Designing a minibinder against a carboxymuconolactone decarboxylase family protein

A leucine on one of the target's helices lies in the middle of this site, with much of the binder's contact face gathered around it. The target is a carboxymuconolactone decarboxylase family protein from Phycisphaerae, and the binder is a helical protein of 66 residues. All structures and outcomes here come from computation, so experiments might show different effects on binding.

The target sequence, which may be a single domain of the protein, is: MSRLPIQDLQSTTGPNKQIYDALQKMLGTVPNMARVMGNSPAVLQAWAQFNGTLGSAKLPAKTREQIALLTAENNACDYCLSAHTAIGKLVGLKQDEIDAARDGLSGDARTSASLAFAQAVIDSKGGVSDDDFAAAKEAGLSDAELAEVVAAVALNVFTNYFNRAFGVDVDFPAVHARKAALAV

The starting binder is: SLSIAEKREKAKSLFRDVMKLARKYGNKPTGNVARIAYSFIMNGPDEYIDPNLEYLEEELEELERQ

Predicted complex (target, then binder):
């Protein structure tokens, strides 16, 4: 049970209703995360706009899901791993690509560069070294793609923290973070 | 190969069968993913049609083994 109430879709009015109706039309279901976020219409709206706008990014949908999987693994968010494993498959990721993304790996050179830069952002809390920035540019990431990687990491940190802080009940097939206590 | 309209018609049948078995087994998470897959086929970009049909086919086979 989540620490905050799950919003009742049938009794919802106002700005939350518009977002829930859009999610229902687009996904056929309203994920539990969105129903808990609706305890604050501002939080639900911020997430919906941030997530929705990144749908127009130059980064492919597959790459954005791979960044989501990497970020969720680093933050040990079971909800987020479960949701993005499911969505990752539906945007065309194979299971082995999903497993690799959780480790920051891909067999595709451009995707691998995006994940390496995402990992550098995560590890440094945004303070990416000159060497890591240069490596990302040398690998062929454009200025737009570099900005989008940072935004995608930040979006997923937001949802990872939200889902963990409030214990949002998983409504996708369960995927559990690996035991995160192992230091490298 | 099937047209887009034929793929969407096939999706209706697959979705019905997946949802029937997901309800029978009380598997709400699988039902949620099936709803998303169906919506991506019916309302999403054309490039999502084939991966989501494949997902529904595979999920139906898995549910039928239970």
């Amino acid at each position: 049970m989540s620490r905050l109430p799950i919003q009742d879709l049938q009794s919802t009015t106002g700005p939350n209703k518009q977002i829930y109706d859009a999610l229902q039309k687009m996904l056929g279901t309203v994920p539990n995360m969105a129903r808990v976020m609706g305890n604050s219409p501002a939080v639900l709206q911020a997430w919906a706009q941030f997530n929705g706008t990144l749908g127009s990014a130059k980064l492919p949908a597959k790459t954005r899901e791979q960044i989501a999987l990497l970020t969720a693994e680093n933050n040990a968010c079971d909800y987020c791993l479960s949701a993005h494993t499911a969505i990752g498959k539906l945007v065309g990721l194979k299971q082995d690509e999903i497993d690799a993304a959780r480790d920051g790996l891909s067999g595709d050179a451009r995707t691998s560069a995006s994940l390496a830069f995402a990992q550098a952002v995560i590890d440094s809390k945004g303070g990416v070294s000159d060497d890591d920035f240069a490596a990302a540019k040398e690998a062929g990431l454009s200025d737009a793609e570099l900005a989008e990687v940072v935004a995608a990491v930040a979006l997923n940190v937001f949802t990872n923290y939200f889902n963990r802080a409030f214990g949002v009940d998983v409504d996708f097939p369960a995927v559990h973070a690996r035991k995160a206590a192992l230091a490298v | 190969s099937l047209s887009i309209a034929e793929k969407r018609e096939k999706a209706k049948s697959l979705f019905r069968d997946v949802m029937k078995l997901a309800r029978k087994y009380g598997n709400k998470p699988t039902g949620n993913v099936a709803r998303i897959a169906y919506s991506f086929i019916m309302n999403g970009p054309d490039e999502y049609i084939d991966p989501n049909l494949e997902y529904l086919e595979e999920e139906l086979e898995e549910l039928e083994r239970q």

That leucine is the target's Leu90. Around it lie Ala86 and Val91, a second helical patch at Met26 and Leu27, and a loop running from Asp171 to Pro173. The binder's second helix spans these features, while its third helix meets the stretch from Leu90 to Lys94. Each trial makes one change to the template, meaning the best design so far, and is judged against it.

What does I36V, in the binder's second helix, do? Predicted affinity decreases. Ile36 lies against the target's Leu27, Thr29, Ile87, Leu90 and Phe172, and its backbone hydrogen-bonds to that of Leu27. Valine keeps this bond and both leucines but no longer reaches Thr29, Ile87 or Phe172. Being one carbon shorter, it probably leaves a largely hydrophobic space underfilled. The template keeps isoleucine.

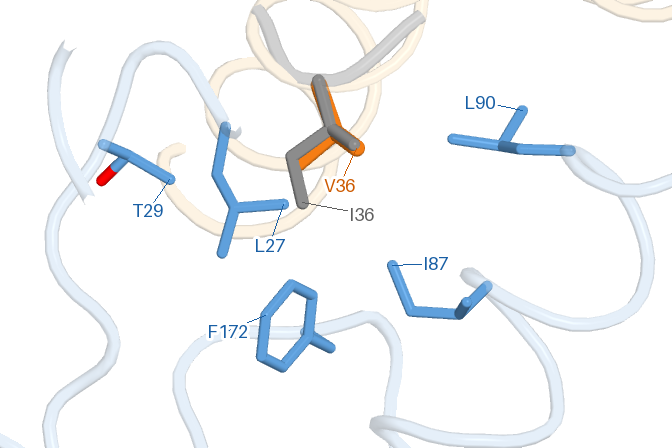
The I36V change, with the old side chain in gray, the new one in orange, and the target's Leu27, Thr29, Ile87, Leu90 and Phe172 in blue. Only one of the repeated predictions is pictured each time, with dashes for its possible hydrogen bonds; the text goes by what most predictions agree on, which may be fewer bonds.

How does the binder take A37T, at the next position? The result is a large predicted loss. Alanine and threonine both touch the target's Leu90, and the binder's Tyr55 even picks up a contact with Lys89, so the contacts alone do not explain it. Threonine branches close to the backbone, carries a hydroxyl and favors helices less than alanine does, any of which could be awkward in a tight, nonpolar spot. Ala37 stays.

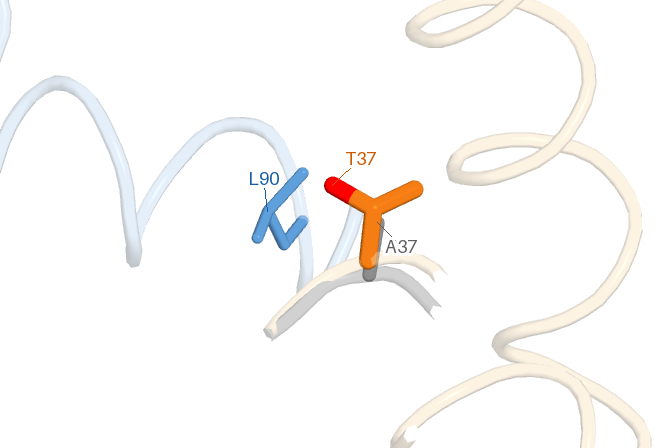
The A37T change beside the target's Leu90.

What about F40L, which trades an aromatic ring for an aliphatic side chain? This design ranks lower. The binder's Phe40 bridges the target's Leu27 and Leu90, whereas leucine reaches only Leu90. Both side chains are hydrophobic, so the likely difference is the ring's breadth, which lets it cover two target helices at once. Phenylalanine is retained.

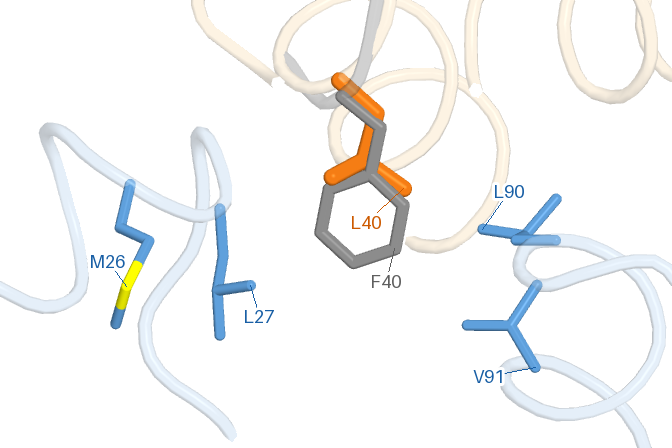
The F40L change among the target's Met26, Leu27, Leu90 and Val91.

Does E54S, in the binder's third helix, alter the prediction? Predicted affinity is about the same. Glu54 forms a salt bridge with the target's Lys94, and the short, neutral serine finds no lasting partner. Charged side chains at a surface are already well served by water, which may be why the pairing adds so little. A tie does not replace the template, so Glu54 remains.

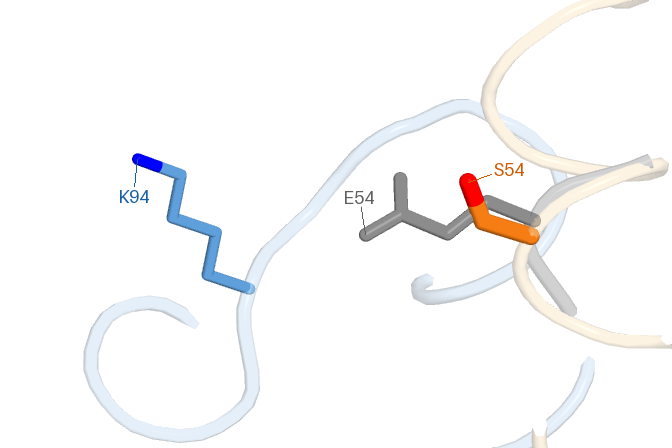
The E54S change near the target's Lys94.

What follows from reversing a charge in the second helix with K28E? Predicted affinity increases. Neither the binder's lysine nor the glutamate holds a steady contact with the target, so no direct interaction accounts for the gain. An acidic residue might ease repulsion in a lysine- and arginine-rich part of the binder, or suit the target's lysines from a distance, but both ideas are conjecture. The design with Glu28 becomes the template.

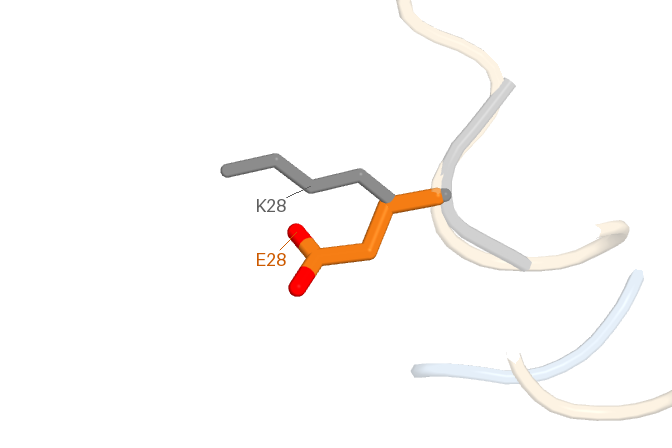
The K28E change, with no target residue close enough to be drawn.

What happens when S39A removes a hydroxyl from the same helix? The change is predicted to be tolerated. The binder's Ser39 hydrogen-bonds to the backbone of the target's Lys25 and Met26 and rests against Leu27. Alanine keeps only the Leu27 contact, and the binder's Pro29 also loses touch with Asp171. The serine's bonds may be worth little more than those it could make with water. The template is unchanged.

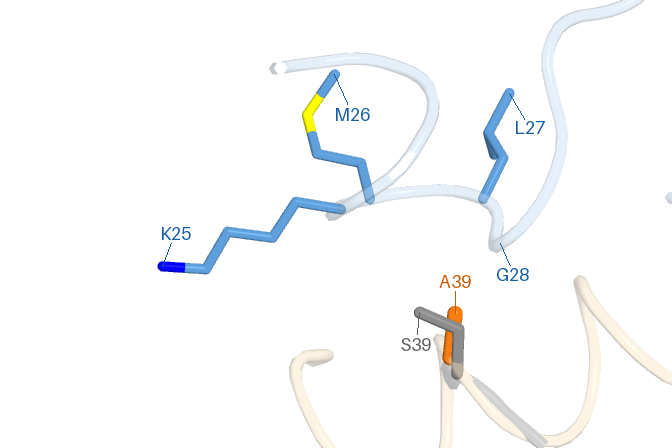
The S39A change next to the target's Lys25, Met26, Leu27 and Gly28.

And N43S, one helical turn further along? Predicted affinity holds roughly level. The binder's Asn43 only grazes the target's Lys25, and serine makes no stable contact. Ser39 also gives up its hydrogen bonds to Lys25 and Met26 in this model, another sign that they are dispensable. The change is not kept.

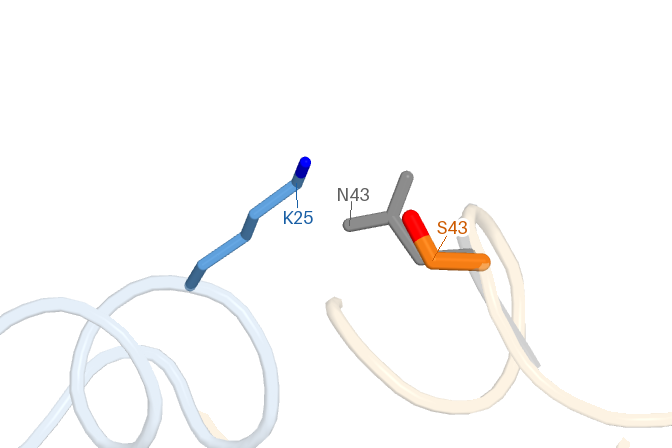
The N43S change near the target's Lys25.

How does Y55P fare in the third helix? Predicted affinity is far lower. Proline still touches the target's Leu90, as tyrosine does, but the rest of the interface shifts. The binder's Val33 leaves Ala86 and Leu90, and Ile36 leaves Ile87, while Asn32 meets Thr29 and Asn43 bonds to the Lys25 backbone. Proline lacks the amide hydrogen that a helix relies on, so it plausibly distorts the binder, though losing the aromatic ring could also contribute. Tyr55 stays.

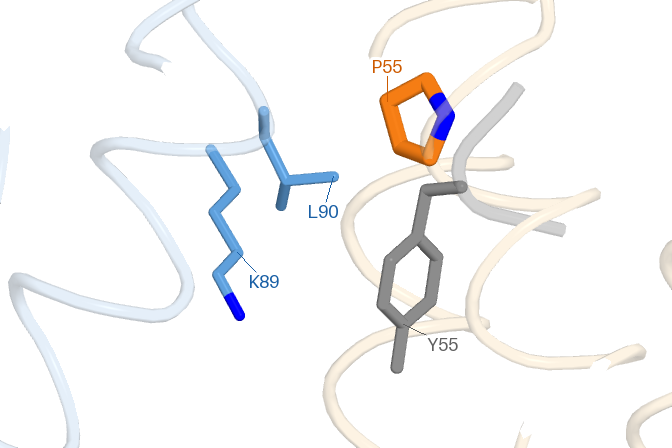
The Y55P change beside the target's Lys89 and Leu90.

What comes of enlarging a ring in that helix with Y48W? The predicted effect is negligible. The binder's tyrosine lies against the target's Val91, and tryptophan does the same without finding another partner. There seems to be room for the larger ring but little additional surface for it to bury. The template keeps tyrosine.

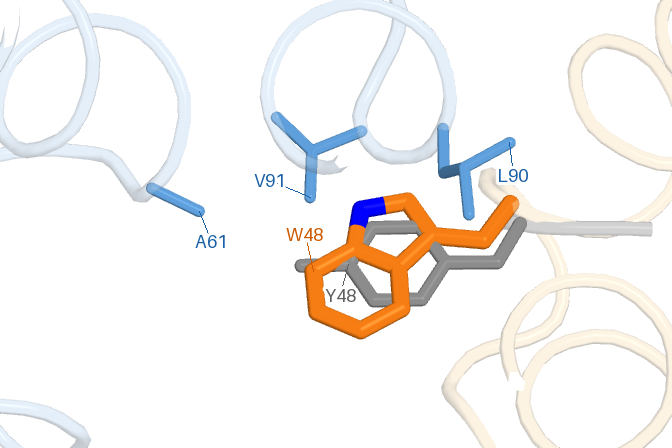
The Y48W change with the target's Ala61, Leu90 and Val91.

Back in the second helix, what is the effect of V33Y? It is predicted to be severely damaging. The binder's Val33 sits among the target's Ala86, Leu90 and Pro173. Tyrosine keeps these contacts and adds a hydrogen bond to the Ala86 backbone, so a simple tally would favor it. The likelier reading is that a big ring crowds a space suited to something small, at a cost the new bond cannot repay. Valine stays.

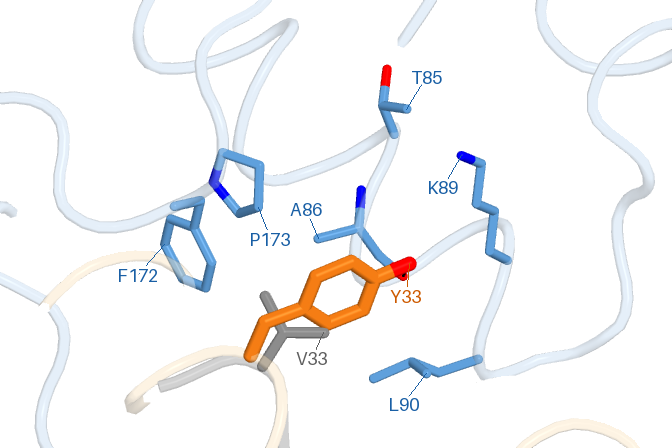
The V33Y change among the target's Thr85, Ala86, Lys89, Leu90, Phe172 and Pro173.

Where does T30I, a turn earlier in the helix, leave the design? It ranks about level with the template. Threonine and isoleucine alike just brush the target's Pro173, so the more hydrophobic side chain apparently has little to bury. Elsewhere, the binder's Ser39 switches its hydrogen bonding from the backbone of Lys25 and Met26 to that of Gly28. Thr30 is retained.

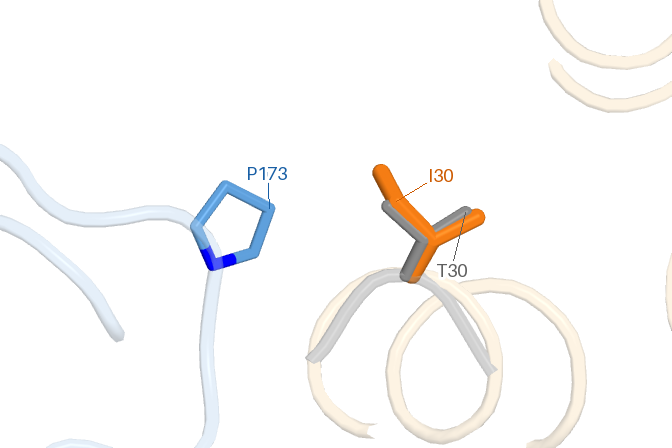
The T30I change near the target's Pro173.

What does shortening a polar side chain with N52S do in the third helix? It brings a predicted gain. The binder's Asn52 both hydrogen-bonds to the backbone of the target's Leu90 and presses against that residue. Serine keeps only the bond, but its neighbors make new contacts, Tyr48 with Ala61 and Pro51 with Leu90. The smaller residue may let this end of the helix settle closer to the target. Ser52 joins Glu28 in the template.

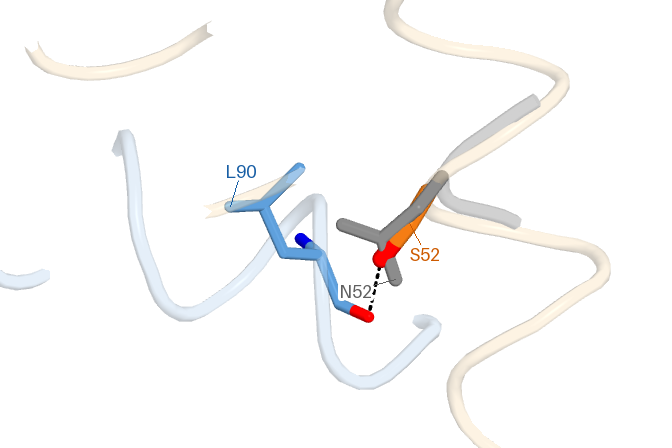
The N52S change beside the target's Leu90.

How does the new template respond to the acidic side chain of S39E? Predicted affinity barely moves. In this template, the binder's Ser39 touches the target's Leu27 and hydrogen-bonds to the Gly28 backbone. Glutamate drops that bond and lies along Met26 and Leu27, presumably with its charge in the solvent. It is not adopted.

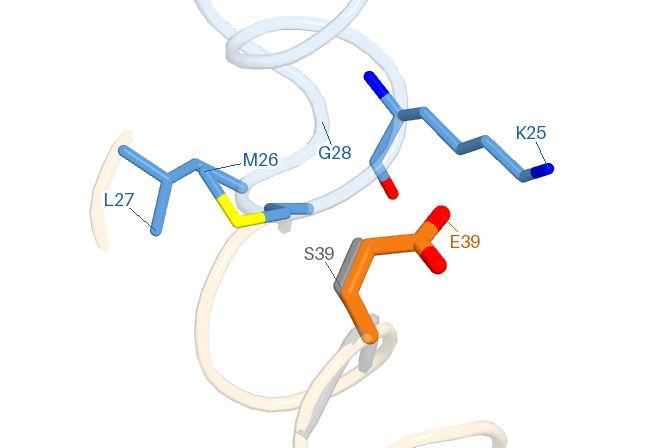
The S39E change with the target's Lys25, Met26, Leu27 and Gly28.

What if the side chain is long and nonpolar instead, as in S39M? This too is predicted to be tolerated. Like glutamate, methionine gives up the bond to the target's Gly28 and touches Met26 and Leu27. That such different chemistries rank alike suggests a position on the partly exposed rim of the interface. Serine remains.

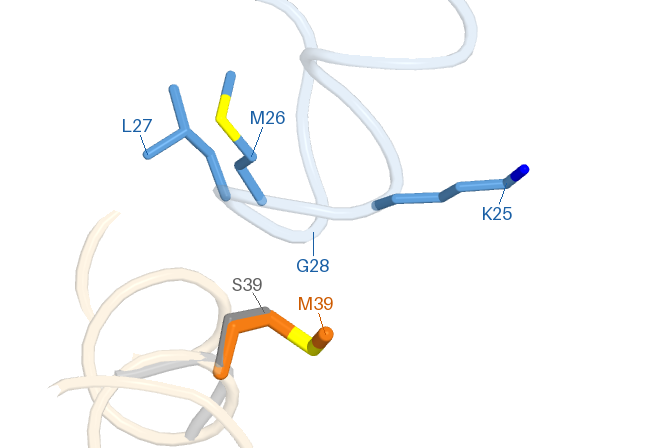
The S39M change with the target's Lys25, Met26, Leu27 and Gly28.

How does E54Q compare, keeping the side chain's length but removing its charge? There is no clear predicted gain or loss. The salt bridge to the target's Lys94 disappears, and glutamine forms nothing steady in its place. Together with the serine result, this implies that neither charge nor length matters much here. The template keeps Glu54.

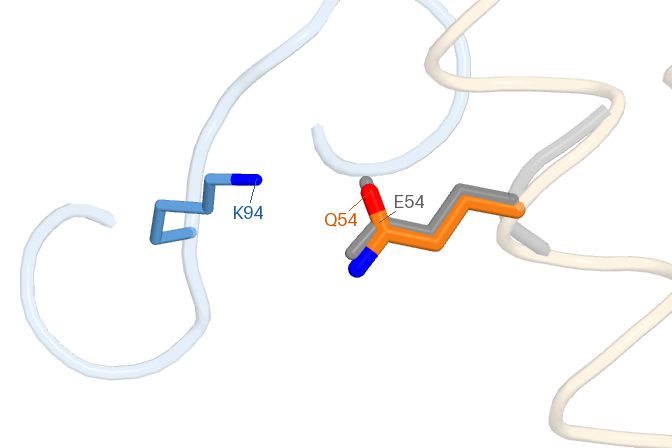
The E54Q change near the target's Lys94.

What does V33A do in the second helix? Predicted affinity is essentially unchanged. Alanine keeps the target's Pro173 but loses Ala86 and Leu90, while the binder's Asn32 gains a contact with Phe172 and Tyr55 gains one with Lys89. Those adjustments may offset the loss. Set beside tyrosine, alanine suggests that this position copes with spare room much better than with extra bulk. Val33 stays.

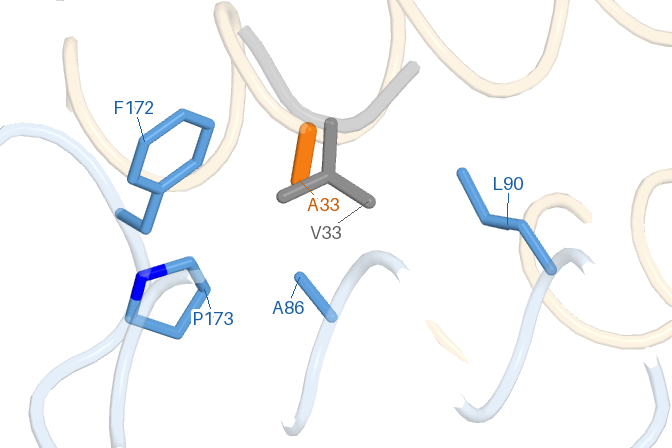
The V33A change among the target's Ala86, Leu90, Phe172 and Pro173.

What is the result of removing the ring's hydroxyl with Y48F? The design ranks much the same. Phenylalanine touches the target's Ala61 and Val91 just as the binder's tyrosine does. Since tryptophan is also tolerated, the nonpolar ring face probably supplies the contact, with little help from the hydroxyl. Tyr48 is kept.

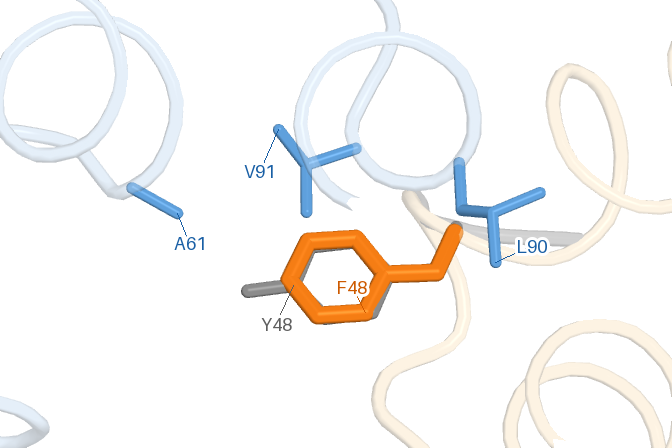
The Y48F change with the target's Ala61, Leu90 and Val91.

How does a positive charge fare with S39R? The change is predicted to be neutral. In place of serine's bond to the target's Gly28, arginine hydrogen-bonds to the Lys25 backbone and stretches across Met26, Leu27 and Gly28. Meanwhile the binder's Phe40 loses contact with Leu27, which may cancel any benefit, although this position has seemed indifferent to every replacement tried. The template stands.

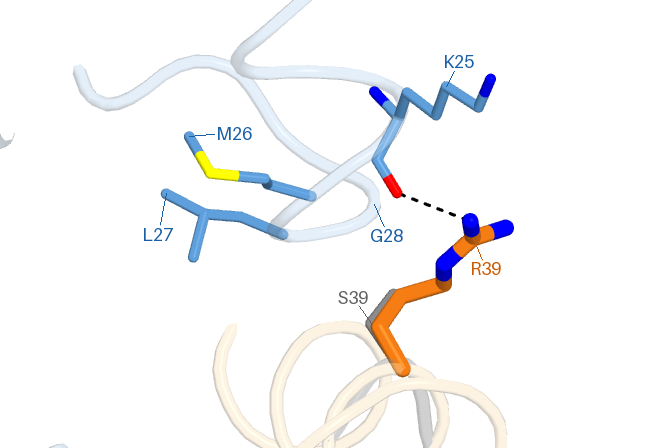
The S39R change with the target's Lys25, Met26, Leu27 and Gly28.

The best design overall carries K28E and N52S. It ranks far higher than the starting binder, and its interface is predicted with confidence.

Its sequence is: SLSIAEKREKAKSLFRDVMKLARKYGNEPTGNVARIAYSFIMNGPDEYIDPSLEYLEEELEELERQ

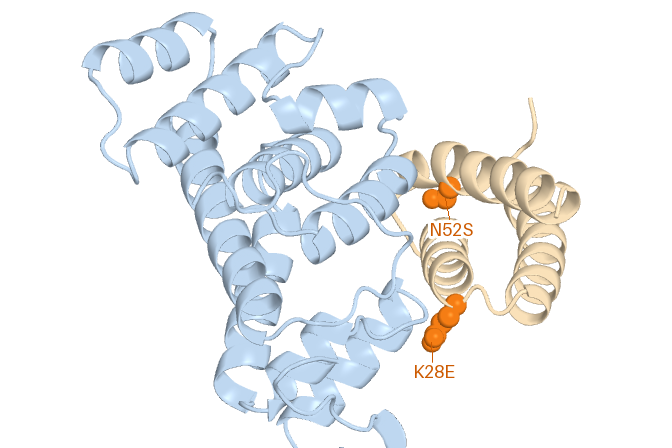
The whole final complex, with the target in pale blue, the binder in pale orange, and the changed side chains Glu28 and Ser52 as orange spheres.

The predictions favor a binder that fits closely around the target's Leu27 and Leu90. Isoleucine at binder position 36 and phenylalanine at 40 each span both leucines, and the smaller hydrophobic replacements tried rank lower. Beside them, small side chains suit best: alanine at 37, and valine or alanine at 33. In the third helix, the models prefer serine at 52 for bonding to the Leu90 backbone, accept any of the aromatic rings tried at 48 against Val91, and favor keeping tyrosine at 55. Away from direct contact, glutamate at 28 ranks above lysine for reasons that remain uncertain.

Binder positions 30, 39, 43 and 54 appear permissive, and neither the salt bridge to Lys94 nor the hydrogen bonds of Ser39 are needed for predicted affinity. The predictions argue most strongly against a bulky ring at 33, threonine at 37 and proline at 55. Against this target, they reward a well-fitted hydrophobic center on intact helices more than additional polar contacts.